# Side-chain requirements of a minibinder against a bacterial phosphoesterase

The target, a bacterial phosphoesterase, has the sequence: MKLGVLADSHDHLDRLRRAVEAVRAREVTALIHAGDFVSPFSIPLLGEAGTPVFGVCGNNDGERVGLKARFAEIGGQLWEHPLDVEIQGRRLLVLHEPFGLDGLVAAGTWSAIVYGHTHQVDYRLGSTVVLNPGEVCGWVTGRPTAAVLDLETGEAEILDLS

The starting binder, 85 residues long, is: MEEFRRRGFSGSSMEELDELMEEFVEAVENGDDEEAEDVLDEIVDVILEEGFDAAAYYYVAYKLAKISEEAYRFFEEGSEAALRR

Structure prediction before any mutation:
Amino acid sequence: MKLGVLADSHDHLDRLRRAVEAVRAREVTALIHAGDFVSPFSIPLLGEAGTPVFGVCGNNDGERVGLKARFAEIGGQLWEHPLDVEIQGRRLLVLHEPFGLDGLVAAGTWSAIVYGHTHQVDYRLGSTVVLNPGEVCGWVTGRPTAAVLDLETGEAEILDLS
Amino acid sequence: MEEFRRRGFSGSSMEELDELMEEFVEAVENGDDEEAEDVLDEIVDVILEEGFDAAAYYYVAYKLAKISEEAYRFFEEGSEAALRR
């Protein structure tokens, strides 16, 4: 069971399309976006994954009503506080800002914790996997990325979108 | 999609946590480490009362990070240690 994992797309629509195509090519069963979409215009591109789509709002996501409406149009779900979900017996936590991350890992409750905000790839394999897929937009680091997470094994692949 | 279930908030009192956070921030910023640790233990006890309440934990971490970096760091370190035990 593979998840497409994106964050910090910041309205870079060409790279967002590439990210969605790249994770779709890996036959992901759901798409997770850890926040900072920015405008509702980006949301239809997430729908092109053809999978369930889940998102959390980031600190730059000011058009909350519009974002929620566009998520509903693609059959996805958008949450403002941590998204805590169970997927086929595996528990996933999705954050944008990684407040309390060390304590959340210490609790030992989740198979994986996904976060965004820093624009930096962060992959830590463990009993709780920690994953930041990096930034789809590439504007902060110069390296646009997405990720695929196998929630069963905890293995992650970082996809370079250059 | 049929295998996707959102896990909910487990019932921690936000009003109680808000009151404890005010006490905690005051203790940390006054340098009263013993009181800060005592209040931290109370916060953690509320979060753990019905099983670990991840949403409550994140709420506390989020609010402390926005109002006091010193209190946030104290909370992050102390709560991590408590949760590992």
């Amino acid at each position: 069971m593979k998840l497409g994992v994106l964050a910090d797309s910041h309205d870079h629509l060409d790279r967002l399309r590439r990210a969605v195509e790249a994770v779709r090519a890996r036959e992901v069963t759901a798409l997770i976006h850890a926040g900072d979409f920015v405008s509702p215009f980006s949301i239809p591109l997430l729908g092109e994954a053809g999978t369930p789509v889940f998102g959390v709002c980031g600190n730059n996501d000011g058009e909350r009503v519009g974002l929620k409406a566009r998520f509903a149009e693609i059959g996805g779900q958008l949450w403002e506080h941590p998204l805590d979900v169970e997927i086929q017996g595996r528990r996933l936590l999705v954050l944008h800002e990684p407040f309390g991350l060390d304590g959340l890992v210490a609790a030992g409750t989740w198979s994986a914790i996904v976060y965004g905000h820093t624009h930096q790839v962060d992959y830590r394999l463990g009993s709780t996997v920690v994953l930041n897929p990096g930034e789809v937009c590439g504007w902060v680091t110069g390296r646009p990325t997405a990720a695929v997470l196998d929630l069963e094994t905890g293995e992650a692949e970082i996809l370079d979108l250059s | 999609m049929e295998e996707f279930r959102r896990r909910g908030f487990s019932g921690s009192s936000m009003e109680e946590l808000d009151e404890l956070m005010e006490e905690f921030v005051e203790a940390v910023e006054n340098g009263d480490d013993e009181e800060a640790e005592d209040v931290l233990d109370e916060i953690v006890d509320v979060i753990l009362e019905e099983g670990f309440d991840a949403a409550a934990y994140y709420y506390v971490a989020y609010k402390l990070a926005k109002i006091s970096e010193e209190a946030y760091r104290f909370f992050e370190e102390g709560s991590e240690a408590a949760l590992r035990r």

The site has two neighbouring parts. The binder's N-terminal segment runs along a target strand bearing Asp84, Val85 and Glu86, close to Phe54 and Trp79. The binder's third and fourth helices cover a largely nonpolar patch extending from target Phe99 through Gly103 and Leu104 to Trp110, with acidic Asp102 at its edge. All structures and effects on binding described here come from computation, and none has been measured.

Each design is made from the best so far, called the working design, and compared with it. Changes always refer to binder residues.

## The strand edge and the helical face

Arg7→Gln/Glu76→Phe comes out far behind in the prediction. Binder Arg7 originally forms a backbone hydrogen bond with target Asp84 and a salt bridge with Glu86, while binder Glu76 lies near the like-charged target Asp102. Glutamine cannot keep the salt bridge, and phenylalanine puts a bulky ring beside a carboxylate. Either could contribute, but the variant has no reliable pose to inspect.

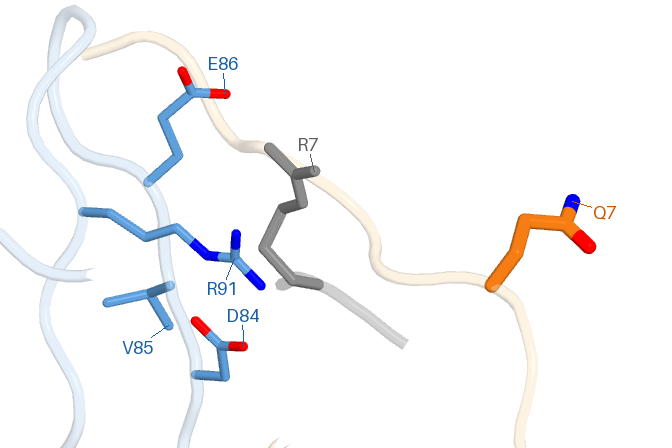
Arg7→Gln is overlaid on the earlier pose near target Asp84, Glu86 and Arg91, with the old side chain gray, the new one orange and target residues blue. These views use one predicted model apiece and draw its polar contacts as dashes; the discussion ignores those that don't recur across predictions.

Phe4→Tyr/Tyr72→Asn/Glu80→Gln underperforms in silico. Binder Tyr4 keeps the phenylalanine's packing against target Phe54 and Val85 but loses Ala30 and Ile87. In the fourth helix, Tyr72 had packed against target Phe99 and hydrogen-bonded to the Gly100 backbone, whereas the shorter asparagine makes no lasting contact. Gln80 only grazes target Asp102 and Gly103. The missing Tyr72 ring is a plausible cause, though it is not isolated.

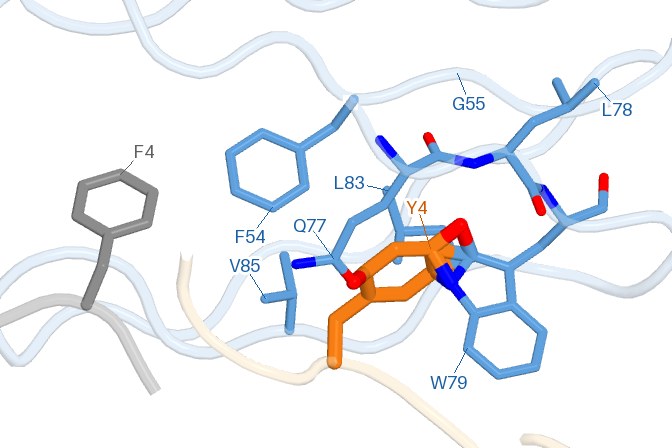
Phe4→Tyr is shown near target Phe54, Trp79 and Val85, with the old binder overlaid on the new pose.

For Glu3→Asp/Phe52→Met/Ala54→Gln/Tyr58→Arg, predicted affinity falls steeply, and no dependable pose emerges. Binder Glu3 was peripheral, but Phe52 had covered target Leu104, Ala107 and Trp110, with binder Ala54 also against Trp110. Tyr58 had rested on target Pro82, Leu95 and Phe99 while hydrogen-bonding to the Glu97 backbone. Removing these rings and adding long polar side chains probably suits such a nonpolar surface poorly.

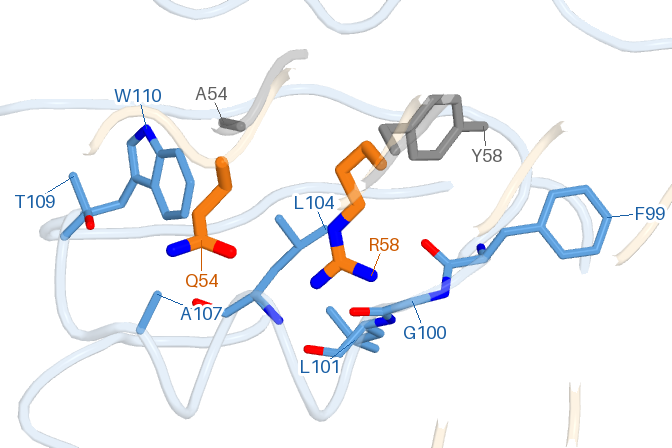
Tyr58→Arg and Ala54→Gln are overlaid on the earlier pose near target Phe99, Leu104 and Trp110.

Glu3→Leu/Ala55→Asp comes out ahead in the prediction and becomes the working design. Binder residue 3 only brushes target Glu86 before and after, as residue 55 does target Pro82. Removing a negative charge near Glu86 may help, but the contacts do not explain the gain. The neighbouring binder residues Phe4 and Arg5 now touch the target only lightly.

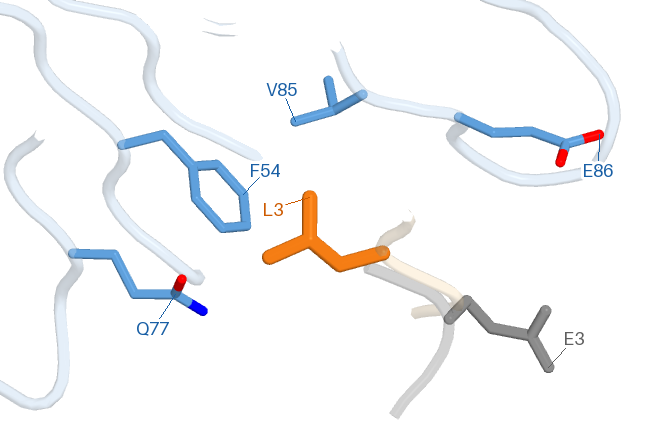
Glu3→Leu is shown near target Phe54, Val85 and Glu86, with the old binder overlaid on the new pose.

The predicted effect of Arg5→Glu/Ala54→Met/Tyr58→Ser is strongly negative, and the pose becomes uncertain. Binder residue 5 turns acidic beside target Asp84, and methionine needs more room than alanine against target Trp110. Serine is too short to replace the tyrosine's packing on target Leu95 and Phe99. Any of these could contribute.

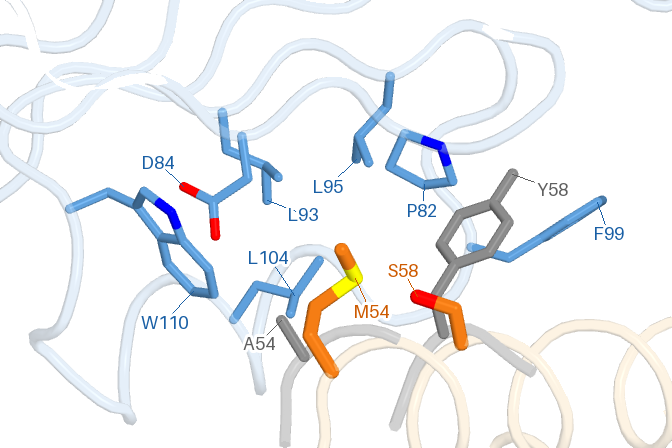
Ala54→Met and Tyr58→Ser are shown with target Pro82, Leu95, Phe99 and Trp110.

Arg5→Tyr/Phe52→Trp/Leu83→Ile also falls far behind in silico. Binder Tyr5 finds no stable partner, and Ile83 retains the leucine's contacts with target Gly103 and Ala106. Trp52 keeps target Ala107 but loses Leu104 and Trp110, which suggests that the larger ring fits less well than phenylalanine. Binder Glu80 and Arg84 also lose their packing, so the damage may extend further.

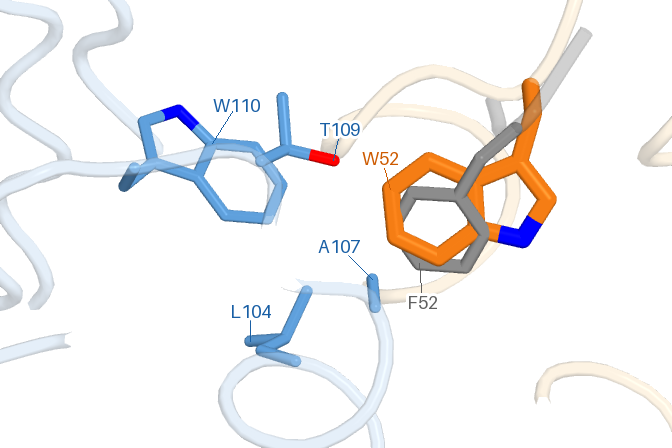
Phe52→Trp is shown with target Leu104, Ala107, Thr109 and Trp110.

## The N-terminal strand

Leu3→Arg/Asp55→Ser is predicted to be harmful. Binder Arg3 skims target Glu86 and Ile87 without forming a salt bridge, and Ser55 loses the faint contact with target Pro82. Binder Glu2 and Phe4 actually gain packing, so the contacts offer no clear explanation. Leu3 and Asp55 stay, their separate contributions unresolved.

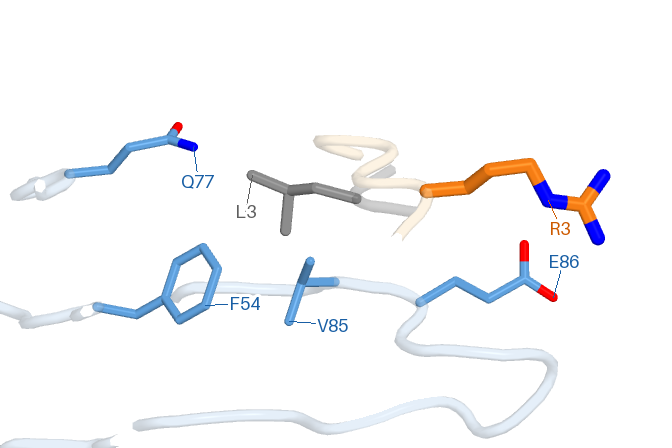
Leu3→Arg is shown with target Phe54, Gln77, Val85 and Glu86.

With Glu2→Arg/Phe4→Tyr/Arg5→Gly/Glu76→Asn, predicted affinity rises, and all of these changes enter the working design. Binder residue 2, previously unengaged, now makes a backbone hydrogen bond with target Glu86. Tyr4 goes from a glancing contact to a backbone hydrogen bond with target Asp84, packing along Asp84, Val85, Glu86 and Arg91, and a hydrogen bond to Glu86. Binder Leu3 gains packing on target Trp79, which Gly5 lightly touches. In the helix, Asn76 removes a like-charge pairing with target Asp102.

The strand has shifted register: binder residues 2 and 4 now make the backbone bonds that residues 5 and 7 made at the start. No single change can take the credit, and Tyr4 also appeared in an earlier design that fell behind.

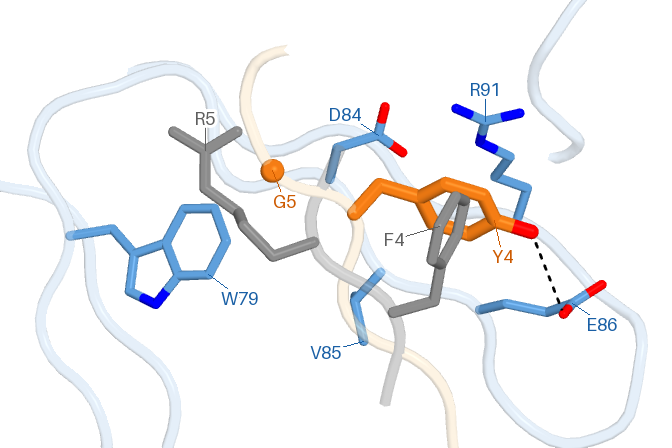
Phe4→Tyr and Arg5→Gly are shown near target Trp79, Asp84, Glu86 and Arg91, with the old binder overlaid on the new pose.

Leu3→Val/Asp41→Glu leaves predicted affinity about level and is not carried forward. Valine packs against target Trp79 and Val85 as leucine does, so a smaller aliphatic side chain appears sufficient. Binder residue 41, in the second helix, has no steady contact in either form.

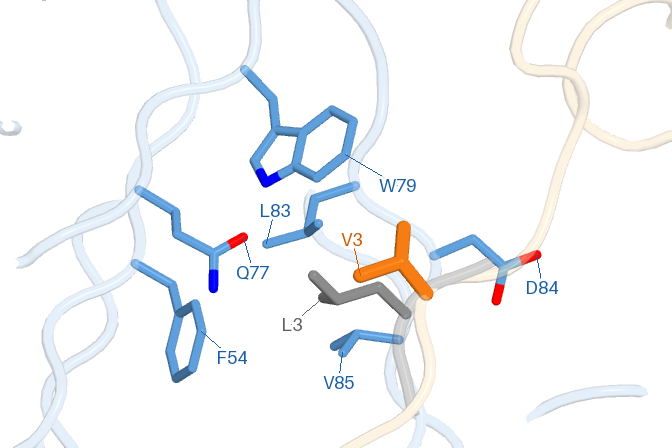
Leu3→Val is shown with target Phe54, Trp79 and Val85.

## The helices and the ends of the strand

Arg2→Tyr/Glu80→Asn/Leu83→Phe underperforms by a wide margin in silico. Binder Tyr2 preserves the backbone bond to target Glu86 and adds packing, although it gives up a positive charge near that acid. Asn80 sheds the like-charge pairing with target Asp102 but loses Gly103, while binder Phe83 keeps Gly103 and loses Ala106. A rigid ring may fit this helical surface less well than leucine, though that is only one possible cause.

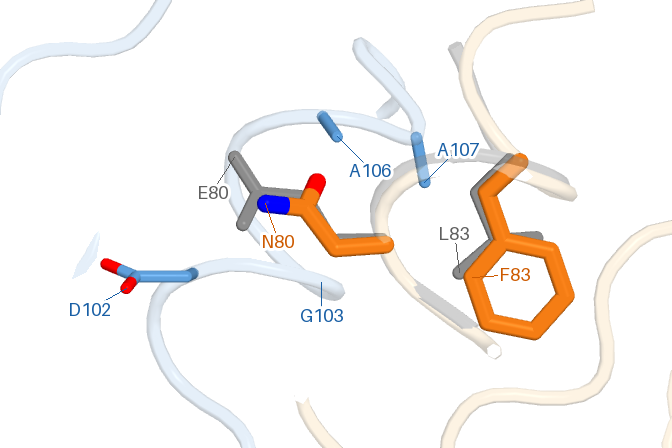
Glu80→Asn and Leu83→Phe are shown with target Asp102, Gly103, Ala106 and Ala107.

Arg2→Gln/Tyr58→Lys/Tyr62→Asn is predicted to be very harmful and yields no trustworthy pose. Glutamine could in principle keep the backbone bond of binder Arg2 to target Glu86. The other changes, however, strip both tyrosine rings from target Phe99, along with Tyr58's packing on target His81, Pro82 and Leu95. Arginine, serine and lysine at binder position 58 have now each accompanied a large predicted loss, always alongside other changes.

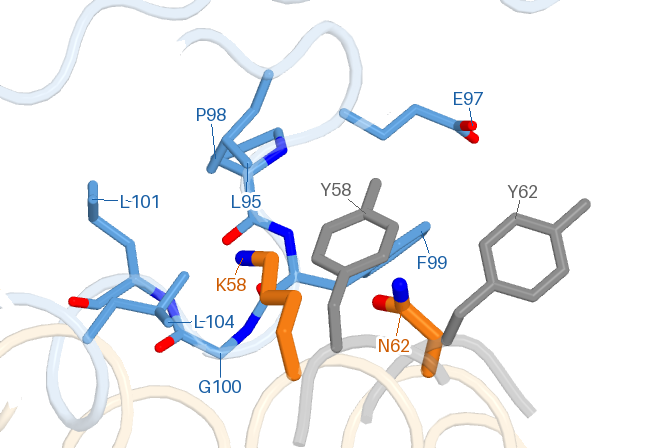
Tyr58→Lys and Tyr62→Asn are overlaid on the earlier pose near target Leu95, Glu97 and Phe99.

Met1→Ile/Asp55→Phe is predicted to be harmless but brings no gain, so the working design stands. Binder Ile1 keeps target Phe54 and Ile87 and trades Val85 for Pro52. Phe55 packs on target Pro82 and Asp84, where aspartate had scarcely reached Pro82. Extra contact evidently need not improve the prediction.

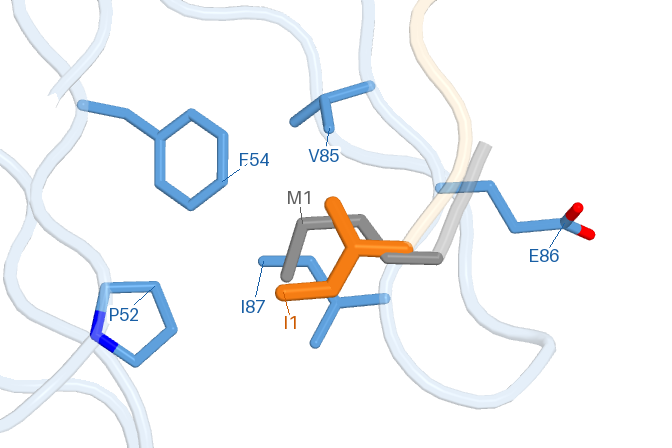
Met1→Ile is shown with target Pro52, Phe54, Val85 and Ile87.

Met1→Leu/Tyr62→Lys/Glu80→Ala outperforms the working design in silico and replaces it. Binder Leu1 holds target Phe54 and Val85 but releases Ile87. Lys62 still packs on target Phe99, presumably through its aliphatic stem, so a ring is not essential here. Ala80 touches target Asp102 without the glutamate's negative charge. This relief may outweigh the lost contacts, including a salt bridge from binder Lys66 to target Glu97. Yet glutamine and asparagine also neutralised position 80 in designs that fell behind, so charge removal guarantees nothing.

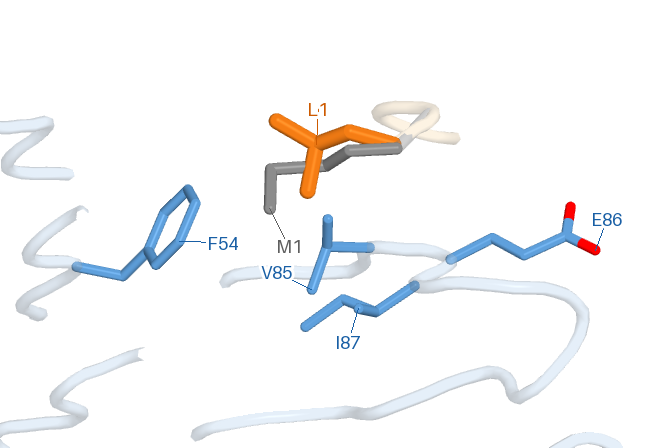
Met1→Leu is shown with target Phe54, Val85, Glu86 and Ile87.

## The flanking loops and the nonpolar patch

The predicted effect of Arg7→Gly/Met14→Arg is neutral, and neither change is kept. Binder Arg7 no longer has a steady partner in this register, and glycine merely brushes target His81. Binder residue 14 has no lasting target contact either way, consistent with the flat result.

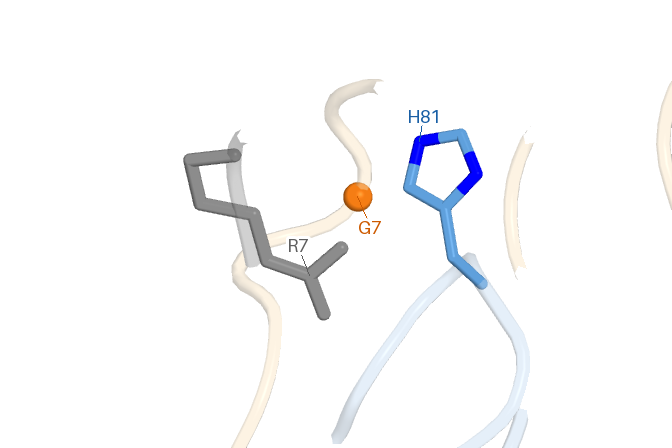
Arg7→Gly is shown near target His81, with the old binder overlaid on the new pose.

Arg6→Glu/Arg7→Pro/Phe52→Ile/Tyr57→Phe comes out behind in the prediction. Binder Arg6 had packed on target His81. The altered loop instead makes hydrogen bonds to His81 involving the backbone, and Pro7 packs on target Trp79, but binder Tyr4 loses its packing on Val85 and Glu86. Phe57 preserves the tyrosine's contacts with target Gly100, Gly103 and Leu104. Ile52 keeps target Trp110 and gains Thr109 while losing Leu104 and Ala107. The losses at binder positions 4 and 52 may outweigh the new bonds.

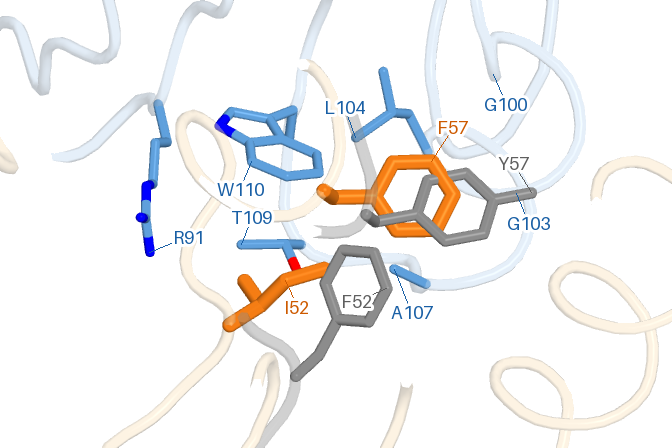
Phe52→Ile and Tyr57→Phe are shown with target Gly100, Gly103, Leu104, Ala107 and Trp110.

Predicted affinity falls with Leu3→Tyr/Tyr57→His/Ala65→Ser/Leu83→Met. Binder Tyr3 adds target Leu83 to the existing contacts, His57 and Ser65 keep their predecessors' partners, and binder Met83 exchanges target Gly103 for Ala107. Binder Asn76 even gains a hydrogen bond to target Asp102. The contacts do not account for the decline, although histidine and serine bring more polar groups against target Leu104 and Phe99, where burying them may be costly.

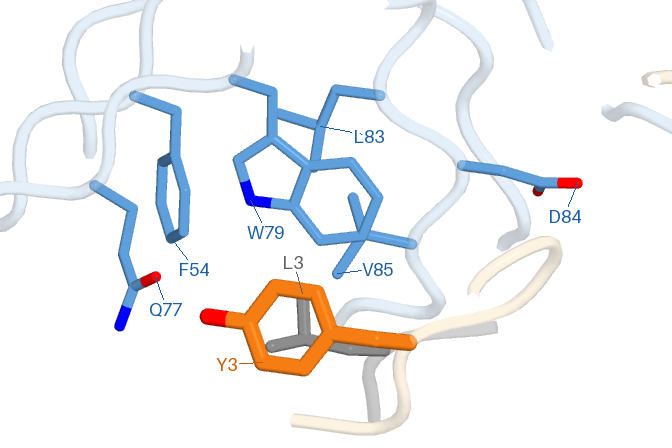
Leu3→Tyr is shown with target Phe54, Trp79, Leu83 and Val85.

## The complete interface

The best design overall is the one completed by Met1→Leu/Tyr62→Lys/Glu80→Ala. It also carries Glu3→Leu/Ala55→Asp and Glu2→Arg/Phe4→Tyr/Arg5→Gly/Glu76→Asn. It comes out far ahead of the start in the prediction, with a confidently modelled interface.

Its sequence is: LRLYGRRGFSGSSMEELDELMEEFVEAVENGDDEEAEDVLDEIVDVILEEGFDADAYYYVAKKLAKISEEAYRFFNEGSAAALRR

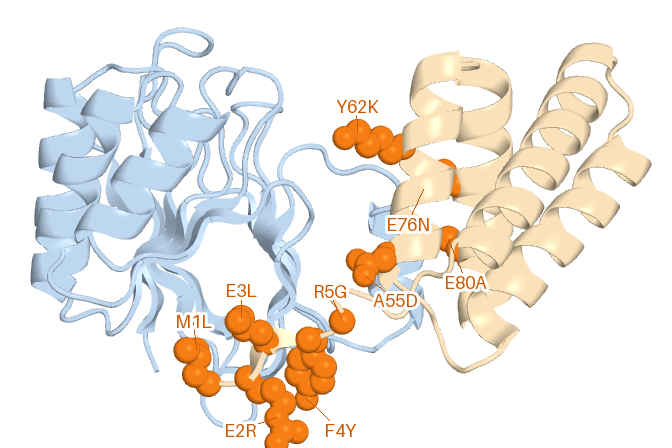
The whole final complex is shown with the target pale blue, the binder pale orange and side chains that differ from the start as orange spheres.

The predictions favor a binder that pairs a short strand with target Asp84 to Glu86 through the backbone of residues 2 and 4, here arginine and tyrosine. Aliphatic side chains at binder positions 1 and 3 suit target Phe54, Trp79 and Val85, with some freedom of shape.

On the helical face, they favor keeping binder Phe52 against target Leu104 and Trp110, Tyr57 over Gly103 and Leu104, and Tyr58 and Tyr72 on Phe99, their hydroxyls able to reach the target backbone. Small residues at binder positions 54, 61 and 65 and leucine at 83 complete the packing, while position 62 accepts lysine. Near target Asp102, the favored binder has uncharged asparagine at 76 and alanine at 80.

The changes to avoid, with the caveat that each was tested alongside others, are polar or charged replacements for binder Tyr58 and Tyr72, reshaping of Phe52 or Leu83, and added bulk at Ala54.